Researcher: The target is a ferric uptake regulator of the Fur family. What is the site like?

Modeller: It is mostly helical, with nonpolar side chains among charged ones, and takes in some adjoining loops. All structures and outcomes here come from computation, not experiment.

Researcher: The target sequence is MIVKDQEMKIRELEKNLQEKNIRPTAMRLLVLEALLDQEIAISLTDLEKEVEKSDRVTLFRTLKTFQENGLVHSIDDGTGAPKYALCEDGCKCELERDLHVHFHCKECNETICLPKYKIPEISLPQKFISEEANLVVKGICGKCAS

The starting minibinder is SKEELIEFLKLVYEVLKRKRHRFAIATAIYFVKLGEADPKEVYKMARKLLSKKQREEVRKKVKNFKDEEIFRVLQ

The predicted pose of the binder on its target:
Amino acid sequence: MIVKDQEMKIRELEKNLQEKNIRPTAMRLLVLEALLDQEIAISLTDLEKEVEKSDRVTLFRTLKTFQENGLVHSIDDGTGAPKYALCEDGCKCELERDLHVHFHCKECNETICLPKYKIPEISLPQKFISEEANLVVKGICGKCAS
Amino acid sequence: SKEELIEFLKLVYEVLKRKRHRFAIATAIYFVKLGEADPKEVYKMARKLLSKKQREEVRKKVKNFKDEEIFRVLQ
Repeated sequence: MIVKDQEMKIRELEKNLQEKNIRPTAMRLLVLEALLDQEIAISLTDLEKEVEKSDRVTLFRTLKTFQENGLVHSIDDGTGAPKYALCEDGCKCELERDLHVHFHCKECNETICLPKYKIPEISLPQKFISEEANLVVKGICGKCAS
Repeated sequence: SKEELIEFLKLVYEVLKRKRHRFAIATAIYFVKLGEADPKEVYKMARKLLSKKQREEVRKKVKNFKDEEIFRVLQ
């Protein structure tokens, strides 16, 4: 028997996708659920481990769909593979709302989202139009620092 | 049939151990009930999630089912 909370969880995730104009499918719900379980940004390889038995190409296309519709954003943390994190709840993936700091810990190799820490506003030369800004701080996270 | 597929997936759900695998099956049941699932893809997924021992376990419970795809999945 399917437990009532599974159906409620599915309906909630379905609503989240619909709010971003993403047609719900089983794969999209699985990927969204996997991303919601993470408090850190994860790579495509990490997502493959979380959604076991899934095809890597299908997962990549799902992440791309999520990115194009403002549900996730990608982070270049200098490790050679992009990481992905959900945009903050209530976020519209606008520059002001998505401009927050990420932290890469050299000890545990995690990339942590720090949504309360905003990237300072930067004045650009005339006629420069910014579309994205990322700030990644590298060091030792609080858990790894005794 | 749709009803047999749903009952099959409920049995699969019961033998699966991993939370995410159980969620995958619950999601499949949800879309099958809506008529929005491709049965071939649902069977393929169930096969991927079940171990050999789990397939044997489910096989004992579906002996009277009529849908031939269920038996193919459980081989």

The first step changes binder Thr27 to Leu. In the binder's second helix, the threonine rests on target Ala26 and Leu29. Good or bad for binding?

Modeller: Good, by prediction, and it becomes the current lead. Leucine keeps those contacts and adds target Ile10 and Leu30, probably filling this nonpolar patch better than the short, polar threonine.

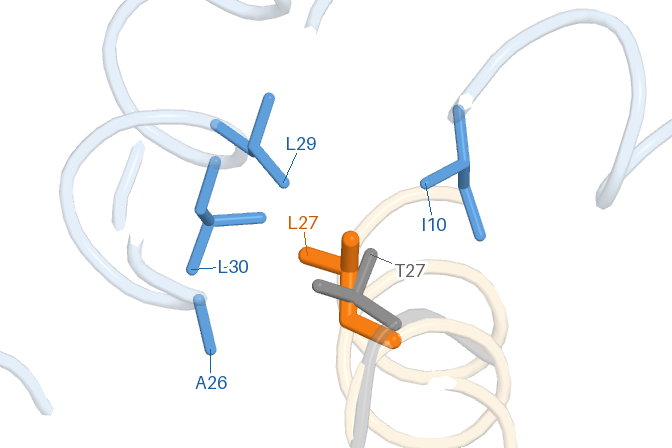
Binder Thr27 to Leu, with the old side chain gray, the new one orange, and target Ile10, Ala26, Leu29 and Leu30 blue. Only one of the repeated predictions is pictured each time, with dashes for its possible hydrogen bonds; only those that persist from model to model count as bonds in the text.

Researcher: A turn further along, binder Phe31 lies against target Thr25, Ala26 and Leu29. Is Phe31 to Leu an upgrade?

Modeller: No, a predicted downgrade, so Phe31 stays. Leucine only grazes target Ala26, which suggests that this position needs the ring's reach.

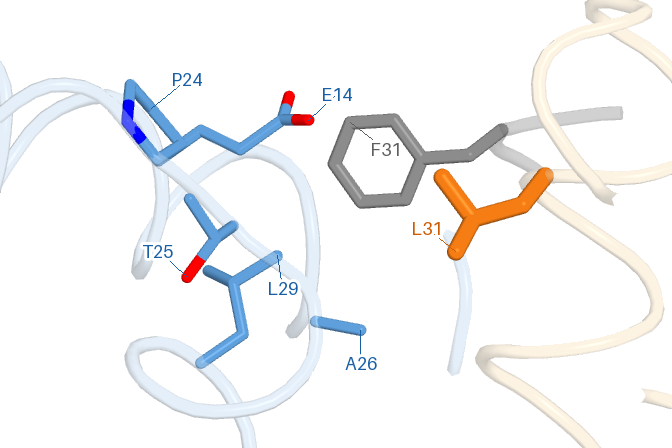
Binder Phe31 to Leu, with target Thr25, Ala26 and Leu29.

Researcher: Next come binder Arg18 to Asn, Arg20 to Val, Phe23 to Pro and Leu27 to Tyr. Arg18, in a loop, pairs with target Glu52. In the second helix, Arg20 forms salt bridges with target Glu33, Asp37 and Glu50, Phe23 nestles among target Lys9, Ile10, Leu13, Leu30 and Glu33, and Leu27 covers its nonpolar patch. Is this an upgrade over the current lead?

Modeller: No, it's a large predicted downgrade and is dropped. No reliable bound arrangement emerges, so contacts cannot explain it. Lost charges and a proline disturbing the helix are plausible causes.

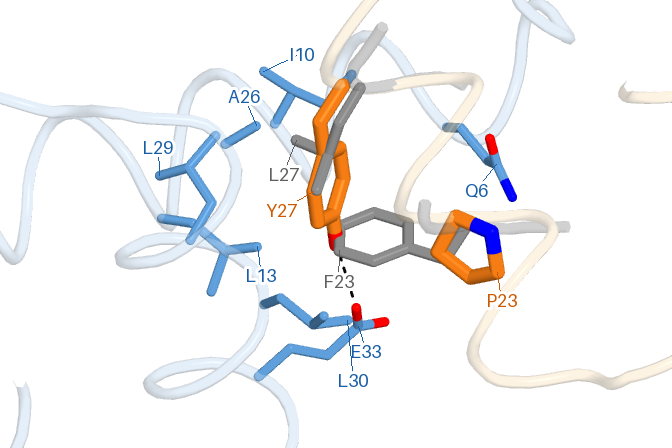
Binder Leu27 to Tyr and Phe23 to Pro, with target Ile10, Leu13, Leu29 and Leu30.

Researcher: Take binder Phe31 to Tyr, where the ring meets target Thr25, Ala26 and Leu29. Compared with the current lead, does binding improve?

Modeller: No, predicted binding is on a par, and Phe31 remains. Tyrosine hydrogen-bonds to target Glu14 but leaves Thr25, perhaps an even trade.

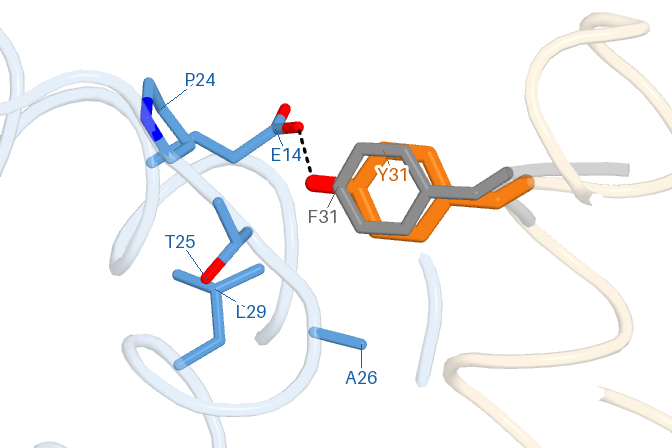
Binder Phe31 to Tyr, with target Glu14, Thr25, Ala26 and Leu29.

Researcher: Now binder Tyr13 to Ser, Arg18 to Met, Phe23 to Asp and Leu27 to Ile. Tyr13, in the first helix, touches target Ile2 and hydrogen-bonds to Gln6. Binder Arg18 pairs with target Glu52, while Phe23 and Leu27 share target Ile10 and Leu30. Good or bad?

Modeller: Very bad in the prediction, so none is kept. Ile27 preserves the leucine's contacts, but Ser13 loses hold of the target, Met18 cannot form a salt bridge, and Asp23 puts a negative charge beside target Glu33. That repulsion and the lost ring probably hurt, though neither is isolated.

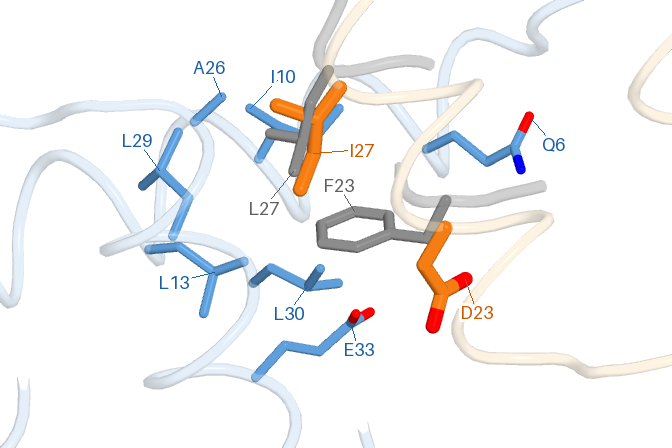
Binder Phe23 to Asp and Leu27 to Ile, with target Ile10, Leu30 and Glu33.

Researcher: Consider binder Arg20 to Ser, Ala26 to Met, Phe31 to Leu and Leu49 to Lys. Arg20 engages the target's acidic cluster, Ala26 touches target Gln6, Phe31 lies by target Leu29, and Leu49, in the third helix, meets target Lys53. Is that an upgrade?

Modeller: No, a steep computed downgrade, and the current lead stands. Ser20 keeps only a hydrogen bond to the backbone of target Glu50, and Leu31 hardly reaches the target. Met26 adds target Val3 and Lys49 pairs with target Glu52, but any benefit is apparently outweighed.

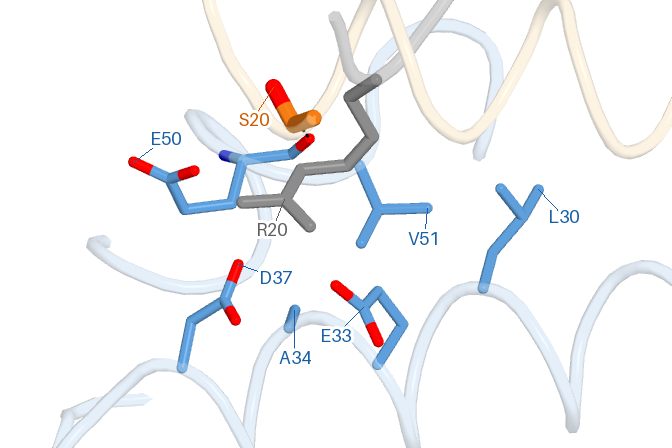
Binder Arg20 to Ser, with target Glu33, Asp37 and Glu50.

Researcher: Another step combines binder Arg20 to Val, Phe23 to Met, Ala26 to Gln and Tyr30 to Lys. The first three face the target's acidic cluster, nonpolar patch and Gln6, respectively. Binder Tyr30 lies along target Glu7 and Ile10 and hydrogen-bonds to Glu14. Is it an upgrade over the current lead?

Modeller: No, it's predicted to be far worse and is discarded. The binder cannot be placed with confidence, so blaming the lost arginine and aromatic rings is only an inference.

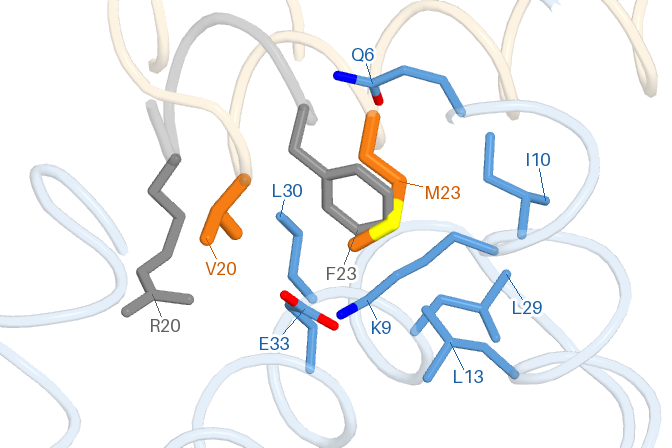
Binder Phe23 to Met and Arg20 to Val, with target Ile10, Leu13, Leu30 and Glu33.

Researcher: Binder Ala26 touches just target Gln6. Does Ala26 to Phe alone improve binding over the current lead?

Modeller: No, predicted binding declines sharply, so alanine stays. The ring adds target Glu7 and Ile10, but binder Tyr13 loses its hydrogen bond to target Gln6, Phe23 loses target Leu30, and Tyr30 loses target Glu7. The bulk seems to dislodge its neighbours.

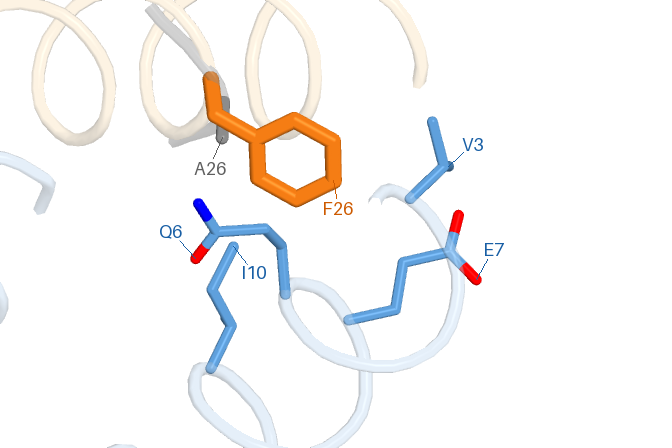
Binder Ala26 to Phe, with target Val3, Gln6, Glu7 and Ile10.

Researcher: Next are binder Val12 to Ala in the first helix, and His21 to Arg, Ala24 to Arg and Leu34 to Arg in the second. Val12 and Leu34 make no lasting target contact, His21 brushes target Glu52 and Lys53, and Ala24 touches target Leu30. Good or bad?

Modeller: Good, as modelled, and all four enter the current lead. Arg21 forms a salt bridge with target Glu52, as Arg34 does with target Glu14. Arg24 still touches target Leu30 and hydrogen-bonds to target Ser54 and the Glu52 backbone. Ala12 stays out of contact. Long, positive side chains likely suit the site's acidic edges, though the credit belongs to the set.

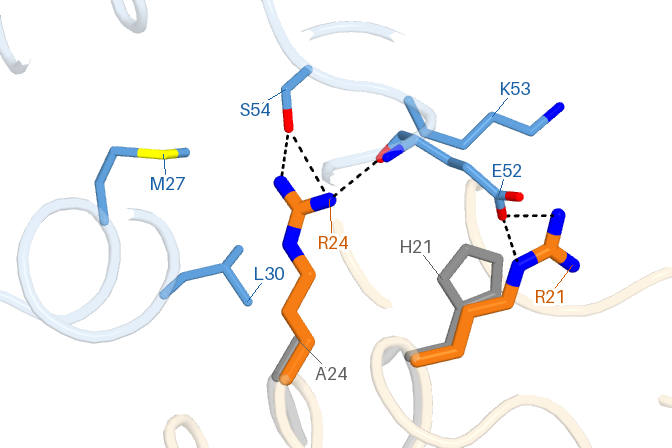
Binder Ala24 to Arg and His21 to Arg, with target Leu30, Glu52 and Ser54.

Researcher: Binder Leu27 now sits against target Ile10, Leu29 and Leu30. Is Leu27 to Phe an upgrade?

Modeller: No, a large predicted downgrade, so leucine is retained. The ring keeps those contacts and adds target Ala26, but binder Phe23 loses target Ile10, Leu13 and Leu30. The two rings probably compete for room, and new polar contacts elsewhere do not compensate.

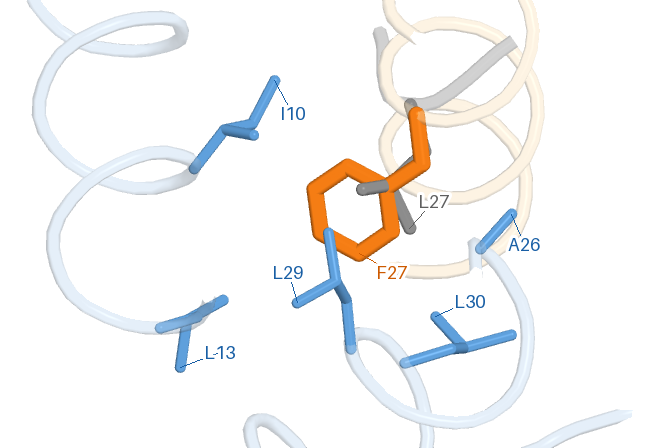
Binder Leu27 to Phe, with target Ile10, Leu13, Leu29 and Leu30.

Researcher: Now binder Arg20 to Tyr, Ala26 to Leu, Phe31 to Leu and Leu49 to Gln. On the target, the old residues respectively engage the acidic cluster, touch Gln6, cover Thr25, Ala26 and Leu29, and skim Lys53. Is this an upgrade over the current lead?

Modeller: No, it's a major computed downgrade and is set aside. Tyr20 keeps the packing and hydrogen-bonds to target Asp37, but the salt bridges vanish. Leu31 holds only target Ala26, while Leu26 and Gln49 touch what their predecessors did. The lost charge and shorter reach may both contribute.

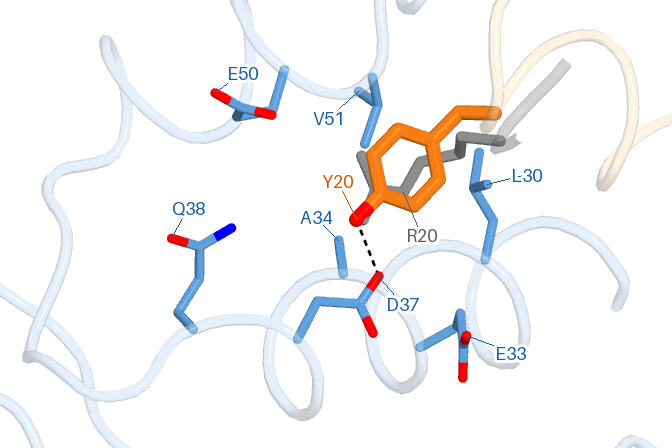
Binder Arg20 to Tyr, with target Glu33, Asp37 and Glu50.

Researcher: Binder Lys19, early in the second helix, sits near the like charge of target Lys9. Compared with the current lead, does Lys19 to Met improve binding?

Modeller: No, expected binding is about level, and Lys19 stays. Methionine removes the like charge but finds no stable contact, so the repulsion probably costs little.

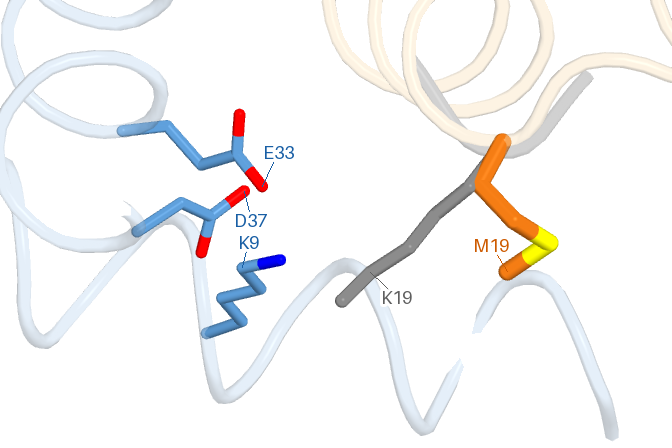
Binder Lys19 to Met, with target Lys9, Glu33 and Asp37.

Researcher: Good or bad for binding: binder Ala26 to Val, where alanine touches target Gln6?

Modeller: Neither, by prediction, so alanine remains. Valine adds target Ile2, while some packing elsewhere slips, including binder Phe23 on target Leu30. There seems to be room for a little extra bulk, though not for phenylalanine.

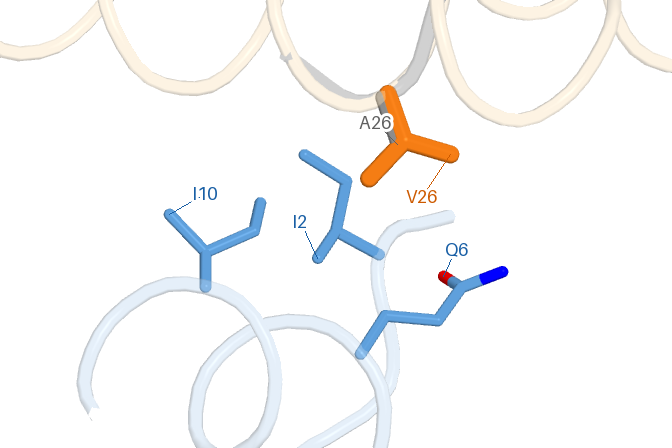
Binder Ala26 to Val, with target Ile2, Gln6 and Ile10.

Researcher: Binder Phe31 still covers target Thr25, Ala26 and Leu29. With the new arginines present, is Phe31 to Tyr an upgrade?

Modeller: No, more of a sidegrade in the prediction, and it is not adopted. Tyrosine again swaps target Thr25 for a hydrogen bond to Glu14. Either ring appears to serve.

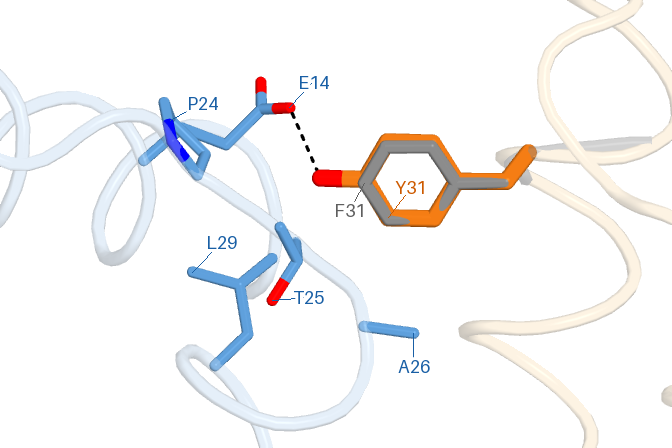
Binder Phe31 to Tyr, with target Glu14, Thr25, Ala26 and Leu29.

Researcher: Binder Arg21 has a salt bridge with target Glu52. Is Arg21 to Leu an upgrade over the current lead?

Modeller: No, it's a predicted sideways move, and Arg21 stays. Leucine scarcely reaches target Glu52, so that bridge looks dispensable, perhaps because binder Arg18 and Arg24 also engage the same residue.

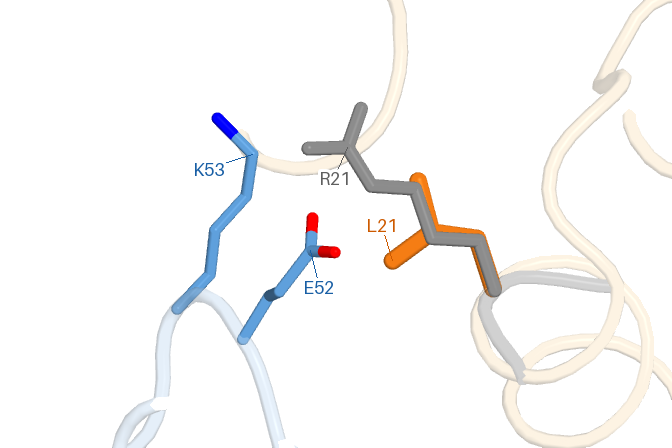
Binder Arg21 to Leu, with target Glu52 and Lys53.

Researcher: Take binder Arg20 to His, Phe23 to Tyr, Tyr30 to Trp and Arg34 to His. Arg20 holds the target's acidic cluster, Phe23 fills its nonpolar patch, and Tyr30 and Arg34 both engage target Glu14. Against the current lead, does binding improve?

Modeller: No, predicted binding falls steeply, and none is kept. His20 makes only glancing contacts, and His34 loses target Glu14. Tyr23 gives up target Leu13 but hydrogen-bonds to the backbone of target Leu29, while Trp30 keeps the old contacts. The missing salt bridges are the likeliest cause, though the substitutions cannot be separated.

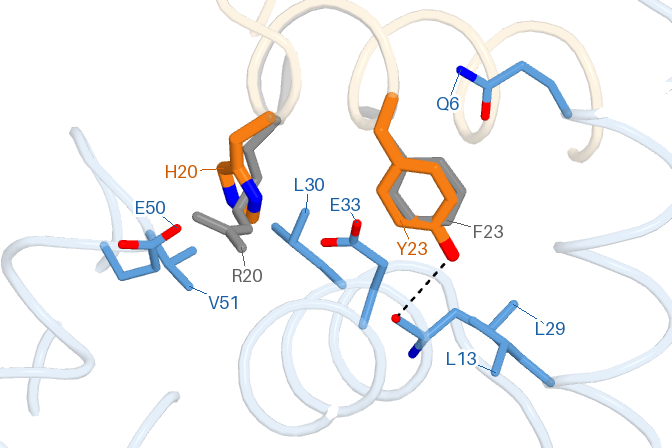
Binder Phe23 to Tyr and Arg20 to His, with target Leu13, Leu29, Glu33 and Glu50.

Researcher: Which design is best overall?

Modeller: The one carrying Thr27 to Leu, Val12 to Ala, His21 to Arg, Ala24 to Arg and Leu34 to Arg. It is predicted to bind far better than the start, with a confidently modelled interface.

Its sequence is SKEELIEFLKLAYEVLKRKRRRFRIALAIYFVKRGEADPKEVYKMARKLLSKKQREEVRKKVKNFKDEEIFRVLQ

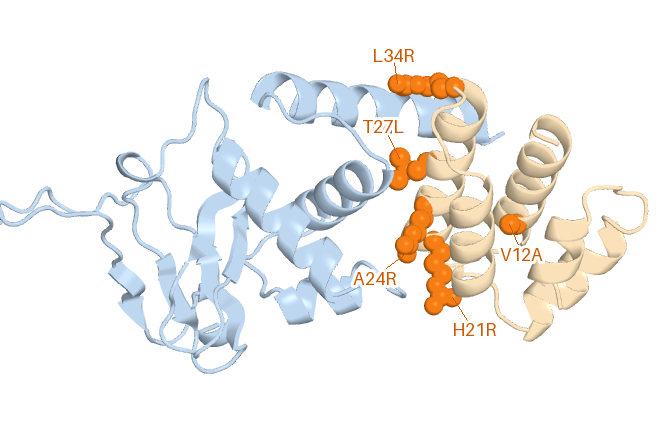
The final complex, with the target pale blue, the binder pale orange, and side chains that differ from the start as orange spheres.

Researcher: What does this target want from a binder?

Modeller: The predictions favor a helix with a snug nonpolar centre and positive flanks. In the centre, they favor binder Phe23 and Leu27 against target Ile10 and Leu30, a small residue at binder position 26, and phenylalanine or tyrosine at 31. Binder Tyr30 adds packing and a hydrogen bond to target Glu14.

On the flanks, they favor binder Arg20 at target Glu33, Asp37 and Glu50, binder Arg24 at the target's Glu52 to Ser54 loop, and binder Arg34 at target Glu14. Binder positions 20, 23, 24, 30 and 34 change only in combinations, so their individual roles are inferred, while 19 and 21 tolerate a nonpolar replacement.

The predictions disfavor phenylalanine at binder positions 26 or 27, leucine at 31, and every tested combination that removes Arg20 or Phe23. Above all, they caution against bulk that wins contacts for one residue while stripping them from its neighbours.